# A nanobody interface with a RelE/ParE family toxin

The target is a RelE/ParE family toxin, or possibly one domain of it, from a type II toxin-antitoxin system of Roseobacteraceae.

Target sequence: MKPKRVTPAADEALAAIFDYINADNPEAAARYYSTALDTFFGLPDGFVPHRASDSLPEVIRALPVPGFGGYTLRIAILDDAVYLITALRPGLTDKMKDDRTLPGWDEV

The site combines an N-terminal strand around Val6 with helical surfaces bearing hydrophobic residues (Phe18, Tyr33, Leu37, Phe41) and acidic ones (Asp11, Asp19, Asp38). The binder is a nanobody of 115 residues.

Starting sequence: QVQLQESGGGLVQAGGSLRLSCAASGSIVSTSTVTWYRQAPGKQREWVATMFSSGRTVYASSVEGRFTLSRDNAKNTVYLQMNSLKPEDTAVYYCNLFDGEGYYWGQGTQVTVSS

In silico complex, binder last:
Amino acid sequence: MKPKRVTPAADEALAAIFDYINADNPEAAARYYSTALDTFFGLPDGFVPHRASDSLPEVIRALPVPGFGGYTLRIAILDDAVYLITALRPGLTDKMKDDRTLPGWDEV
Amino acid sequence: QVQLQESGGGLVQAGGSLRLSCAASGSIVSTSTVTWYRQAPGKQREWVATMFSSGRTVYASSVEGRFTLSRDNAKNTVYLQMNSLKPEDTAVYYCNLFDGEGYYWGQGTQVTVSS
């Protein structure tokens, strides 16, 4: 079973989303944060979510955060580990042009 | 292996104070996000407070102004100071640590507030 790892950029993204939600609803911010981590660390061994984008490397996948419509995680499924590379708020698309502009991808 | 040990719970009268401790081994609290949750019998686990690695703290509205997070990096421990306790604060309190590589839970410590 591959280990699961969180990049520094993903850690920062989760904290930033926490802050964004916390401005109006501290309890929802905490629920988002715990749900995002539970979703990532609870990903079944061998499960492969949908590709994040046709313009990103195939190993980069998108994972929805249950109960938080439009919030998603970006993961990379590599030989050594499954990495959480960033988290995104609703309405933010992967506007990054390649894997070098996606936060956290450079850290794996 | 990362281990978390909560302590400091007990029985206290309403209006009283307790200080909970979350001592970590195998991971460093000053570079981690540490969160306290609580669970009363028959209820879902409820978020209480979070301390980010930066030292920034955030509290649930039900405890803000009464509970305070702090940490002692030399002891690798996060504290939850609970003042002006109310019967509705009665629960098992759990410490959770996220260190960028793993996500860990303690076994919990019981807090009981009598009226």

Residues are numbered sequentially along each chain, without an antibody numbering scheme. Every structure and binding outcome described here is computed, and none is measured. Each trial applies its swaps to the template, the best design so far, and is compared with it.

## The aromatic contacts of CDR2 and CDR3

The first trial changes the binder's phenylalanine 52 to leucine, phenylalanine 98 to aspartate and tyrosine 103 to glycine, and predicted binding is reduced. In the template, Phe52 rests against target Phe18 and Tyr33, while Phe98 meets target Val6, Asp11, Leu37 and Phe41. Binder Tyr103 covers target Leu37, Asp38 and Phe41 and hydrogen-bonds to Asp38. The variant cannot be placed reliably, plausibly because it sheds aromatic surface and brings a carboxylate to a largely hydrophobic patch.

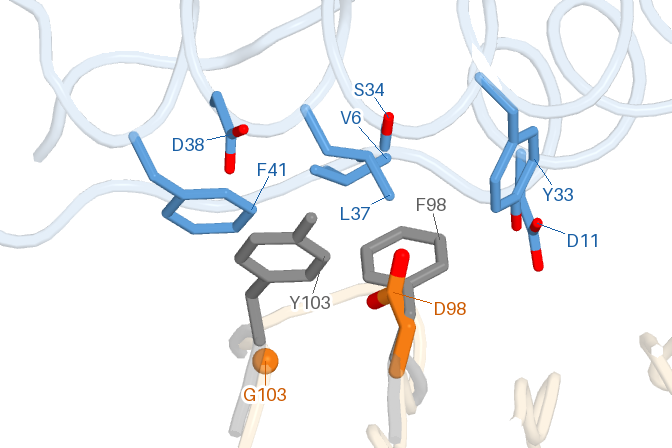
Phenylalanine 98 to aspartate and tyrosine 103 to glycine, overlaid on the template pose near target Leu37 and Phe41, with old side chains gray, new ones orange and target residues blue. Only one of the repeated predictions is pictured each time, with dashes for its possible hydrogen bonds; a bond that most other predictions lack is treated as absent in the text.

Swapping phenylalanine 52 to tyrosine and glycine 100 to proline makes the modelled interaction much weaker. Binder Gly100 forms a backbone hydrogen bond with target Val6, and proline, lacking an amide hydrogen, may be unable to keep it. Tyrosine adds a hydroxyl to the ring that lies against target Phe18 and Tyr33. No dependable pose emerges, and either swap could be responsible.

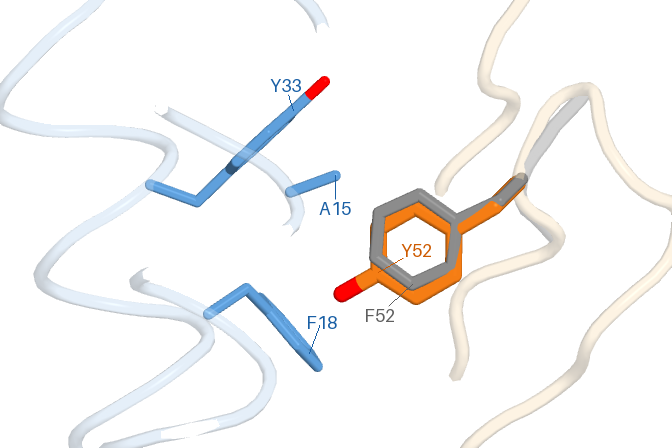
Phenylalanine 52 to tyrosine, overlaid on the template pose beside target Ala15, Phe18 and Tyr33.

With threonine 33 to methionine, tyrosine 59 to threonine and glycine 100 to phenylalanine, the nanobody is predicted to bind far worse. Binder Thr33 packs against and hydrogen-bonds to target Tyr33, a polar role that methionine fills poorly. Binder Tyr59 only grazes target Pro26, and Gly100 acts through its backbone. With the variant's placement uncertain, the three effects cannot be separated.

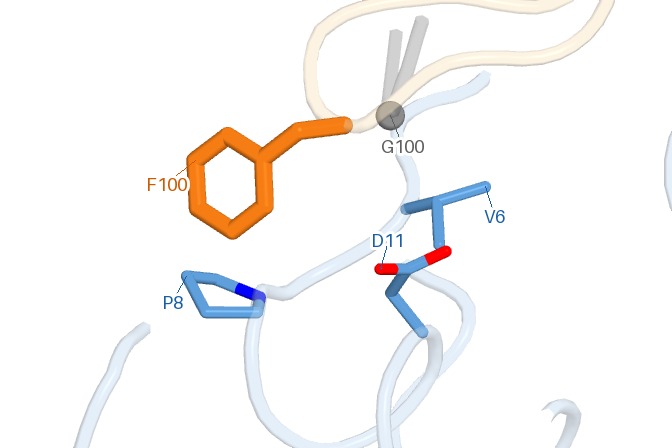
Glycine 100 to phenylalanine, with target Val6, Pro8 and Asp11.

The next trial pairs phenylalanine 52 to tyrosine with tyrosine 103 to glutamate, and predicted binding falls sharply. The model finds no convincing arrangement. Glutamate replaces the hydrogen-bond partner of target Asp38 with a like charge, so repulsion is a reasonable inference, although the new hydroxyl at binder position 52 may also contribute.

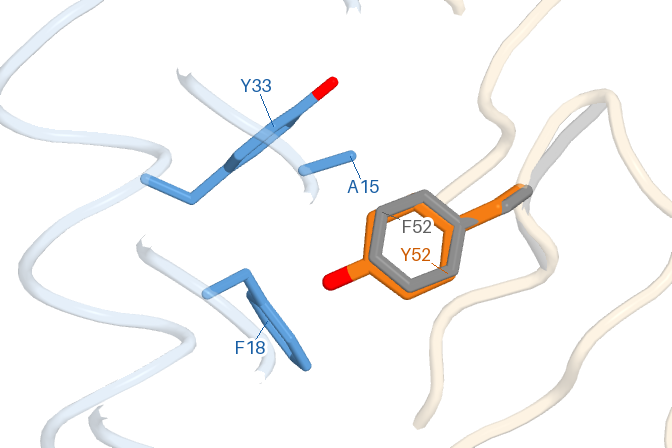
Phenylalanine 52 to tyrosine on the template pose, with target Ala15, Phe18 and Tyr33.

Combining phenylalanine 52 to tyrosine, glycine 102 to asparagine and tyrosine 103 to glycine greatly weakens the modelled interaction and leaves the pose unresolved. Binder Gly102 has only marginal contact with target Phe41. The more obvious loss is at position 103, where no side chain remains to cover target Leu37 and Phe41 or to engage Asp38.

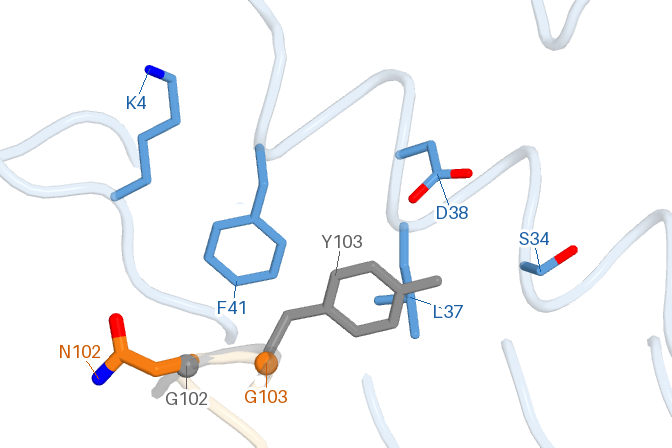
Tyrosine 103 to glycine and glycine 102 to asparagine, superposed on the template pose near target Lys4, Asp38 and Phe41.

When phenylalanine 52 to tyrosine accompanies glutamate 101 to tyrosine and tyrosine 103 to tryptophan, predicted binding is strongly reduced. Binder Glu101 merely brushes target Lys4 and Phe41. Tryptophan keeps position 103 aromatic but lacks the hydroxyl that can bond to target Asp38. Added ring surface does not yield a settled complex in this combination.

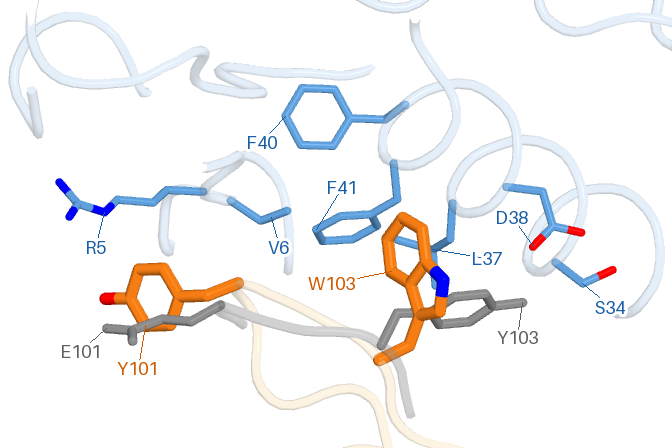
Tyrosine 103 to tryptophan and glutamate 101 to tyrosine, superposed on the template pose near target Arg5, Asp38 and Phe41.

A variant carrying phenylalanine 52 to tyrosine, glycine 100 to asparagine and tyrosine 103 to serine is predicted to bind much worse, with no trustworthy pose. Serine has a hydroxyl but is probably too short to reach target Asp38 or cover Phe41. Asparagine could in principle keep the backbone bond to target Val6. Binder Tyr52 recurs in these weakened variants, but always with other swaps, so its own cost is unknown.

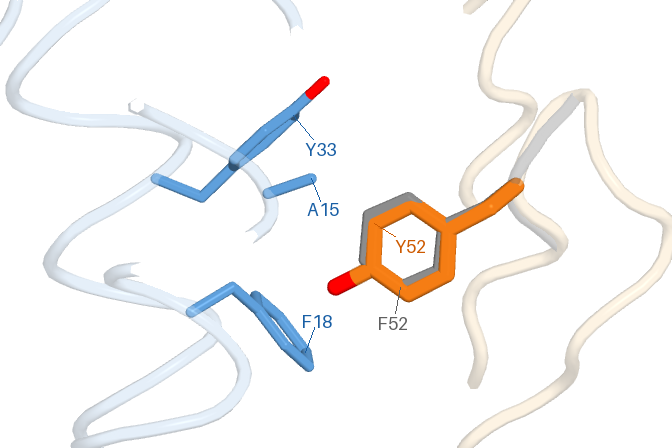
Phenylalanine 52 to tyrosine, placed on the template pose among target Ala15, Phe18 and Tyr33.

## Around target Phe18 and Asp19

Changing threonine 33 to phenylalanine and valine 58 to glutamine brings a large drop in predicted binding. The first swap replaces the hydrogen-bond partner of target Tyr33 with a bulky ring. The second puts a longer, polar side chain where binder Val58 sits against target Phe18. Crowding or mismatched polarity could explain why no clear binding mode is found.

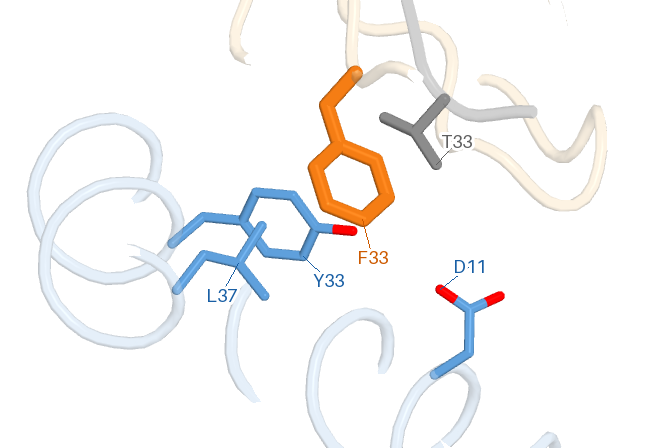
Threonine 33 to phenylalanine, with target Asp11, Tyr33 and Leu37.

The modelled interaction is far weaker after arginine 56 to proline, phenylalanine 98 to tryptophan and tyrosine 103 to tryptophan. Proline removes the charge with which binder Arg56 forms a salt bridge to target Asp19. The two larger rings must also share the surface around target Leu37 and Phe41, where they may not fit. The pose is too uncertain to test either explanation.

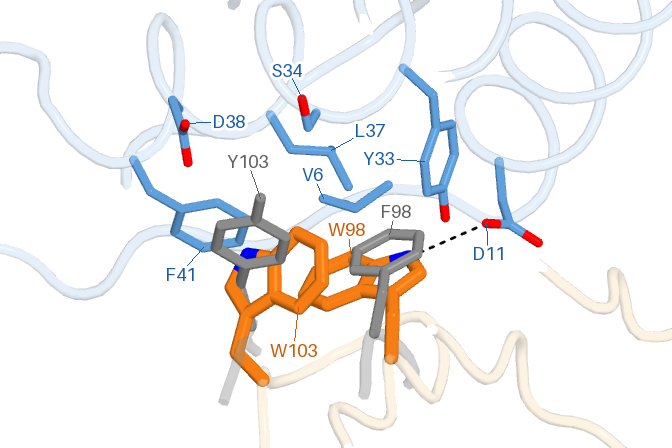
Phenylalanine 98 to tryptophan and tyrosine 103 to tryptophan, near target Val6, Leu37, Asp38 and Phe41.

## The strand edge and target Asp11 and Asp38

With tyrosine 59 to tryptophan and glycine 100 to tyrosine, predicted binding is greatly improved. Binder Tyr100 keeps the backbone bond to target Val6, while Trp59 has no lasting target contact. Elsewhere, binder Phe98 gains packing against target Tyr33, and binder Ser61 loses its hydrogen bonds to target Glu27. These changes hardly explain so large a gain. Replacing glycine may stiffen CDR3, but that would also apply to the phenylalanine and asparagine tried there alongside other swaps. Both swaps enter the template.

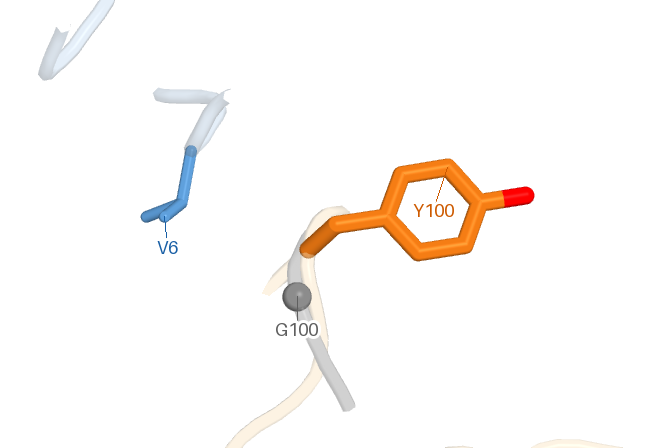
Glycine 100 to tyrosine, beside target Val6.

Swapping threonine 33 to asparagine and tyrosine 103 to arginine makes the modelled interaction stronger. Binder Asn33 trades packing on target Tyr33 for a hydrogen bond to Asp11. Arg103 turns the hydrogen bond with target Asp38 into a salt bridge and still lies against Leu37 and Phe41, as suits a long side chain with a charged tip. Binder Tyr37 and Ser53 gain hydrogen bonds to target Ser34 and Asp11, respectively, and binder Trp47 moves from target Pro26 and Glu27 to Phe18. Better pairing with the aspartates may underlie the gain, and both swaps are carried forward.

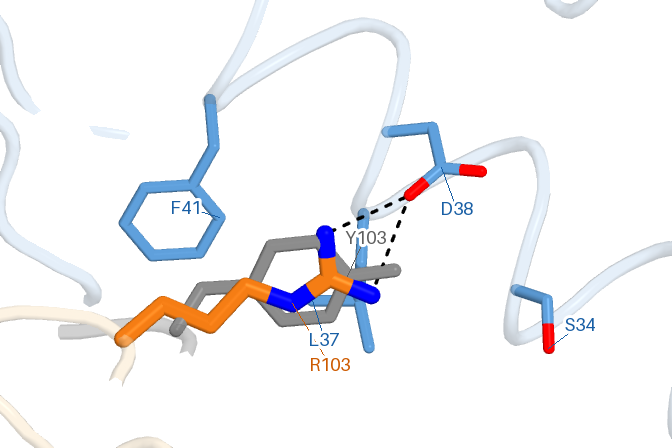
Tyrosine 103 to arginine, with target Ser34, Leu37, Asp38 and Phe41.

Threonine 50 to serine, glycine 102 to asparagine and arginine 103 to aspartate together give much poorer predicted binding, and the complex loses its defined pose. Binder Thr50 only skims target Tyr33, as Gly102 does target Lys4 and Phe41. The likeliest cause is therefore the charge reversal opposite target Asp38, consistent with the earlier glutamate variant.

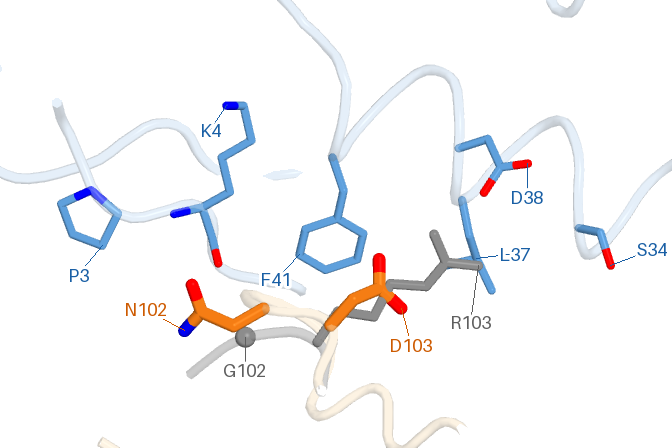
Arginine 103 to aspartate and glycine 102 to asparagine, overlaid on the template pose near target Lys4, Asp38 and Phe41.

## The rim of CDR1 and CDR2

Predicted binding is essentially unchanged by threonine 31 to serine and serine 54 to threonine. Neither binder position holds a persistent target contact before or after these conservative swaps. The hydrogen bond from binder Tyr37 to target Ser34 disappears without evident cost, and the template stays as it is.

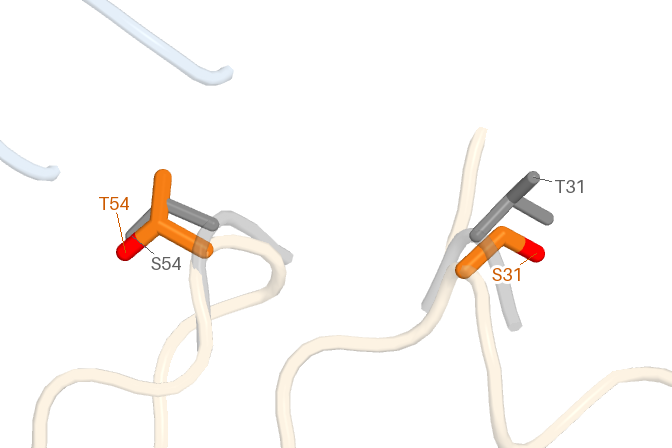
Threonine 31 to serine and serine 54 to threonine, with no target residue near enough to draw.

After threonine 57 to isoleucine, valine 58 to alanine and tryptophan 59 to tyrosine, the nanobody is predicted to bind better. Binder Ala58 still touches target Phe18, while positions 57 and 59 remain without stable contacts. Binder Asn33 adds a hydrogen bond to target Tyr33 and binder Tyr100 gains packing on target Tyr83, although Arg103 loses contact with target Leu37. A smaller residue at 58 may let the surfaces settle together, but no swap is isolated. All three are kept, restoring the original Tyr59.

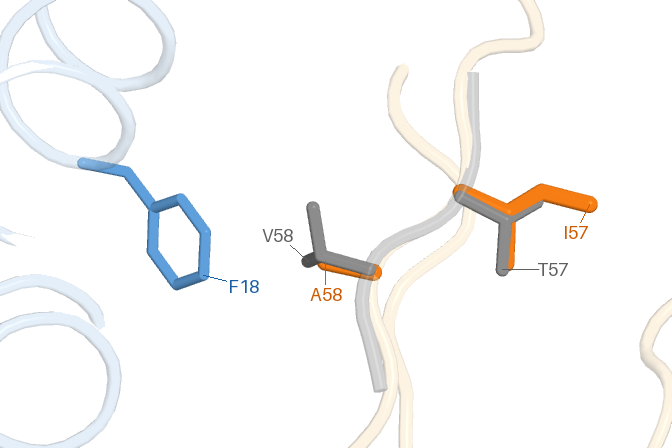
Valine 58 to alanine and threonine 57 to isoleucine, with target Phe18.

## The salt bridges at either end of the site

Changing arginine 56 to histidine and glycine 102 to tryptophan reduces predicted binding substantially. The nanobody adopts a different pose, in which His56 lies against target Phe18 and Pro26 and hydrogen-bonds to Asn22 in place of the Asp19 salt bridge. Binder Trp102 finds no regular partner, whereas glycine grazed target Lys4 and Phe41. Histidine, shorter and mostly neutral, is probably a poor substitute for arginine, though tryptophan may also disturb CDR3.

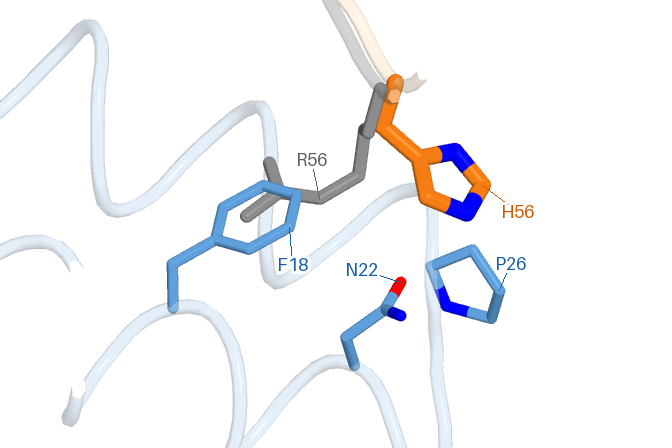
Arginine 56 to histidine, with the old binder overlaid on the new pose near target Phe18, Asn22 and Pro26.

With asparagine 33 to lysine, tyrosine 100 to tryptophan and arginine 103 to leucine, the modelled interaction becomes much weaker. Binder Lys33 forms a salt bridge with target Asp11 but gives up the bond to Tyr33. Trp100 keeps its predecessor's contacts and adds packing on target Val6 and Pro8. Leu103 retains target Phe41 but cannot pair with Asp38. The pose shifts, and binder Arg45 also loses its salt bridge to Asp38, while binder Thr50 and Phe98 leave target Tyr33 and Phe41, respectively. These losses apparently outweigh the new contacts.

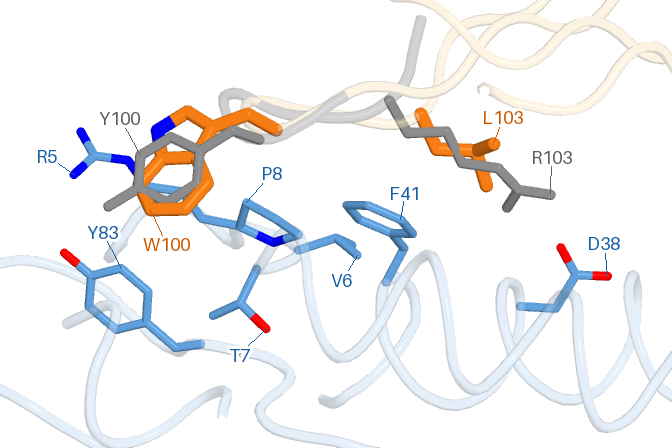
Tyrosine 100 to tryptophan and arginine 103 to leucine, with target Val6, Pro8, Asp38, Phe41 and Tyr83.

## The interface as a whole

The best design is the template from the fourteenth trial, with Asn33, Ile57, Ala58, Tyr100 and Arg103 in place of the starting residues. It is predicted to bind far better than the starting nanobody, and its interface is modelled with confidence.

Final sequence: QVQLQESGGGLVQAGGSLRLSCAASGSIVSTSNVTWYRQAPGKQREWVATMFSSGRIAYASSVEGRFTLSRDNAKNTVYLQMNSLKPEDTAVYYCNLFDYEGRYWGQGTQVTVSS

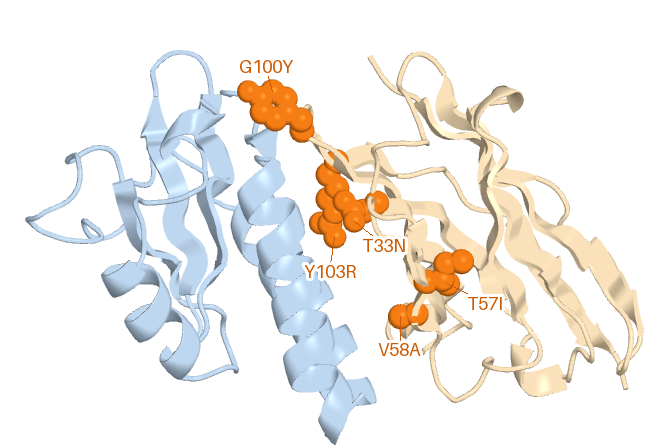
The final complex, with the target pale blue, the binder pale orange and side chains that differ from the start as orange spheres.

The predictions favor a hydrophobic center bordered by partners for the target's acidic residues. Binder Phe52 and Phe98 cover target Ala15, Phe18, Tyr33, Leu37 and Phe41, with framework Trp47 and a small residue at 58 also meeting Phe18. Along the target's strand, binder Tyr100 bonds to the Val6 backbone and rests against Arg5, Thr7 and Tyr83, while binder Glu101 pairs with Arg5. Target Asp19 is matched by binder Arg56, and target Asp38 by binder Arg45 and Arg103. Target Asp11 takes compact hydrogen-bonding partners, binder Asn33 and Ser53.

The predictions disfavor variants with acidic or very short residues at binder position 103, long or bulky ones at 33, proline at 100, or replacements for Phe52, Arg56, Phe98 and Gly102. Because every trial combines swaps, these preferences remain inferences about individual positions.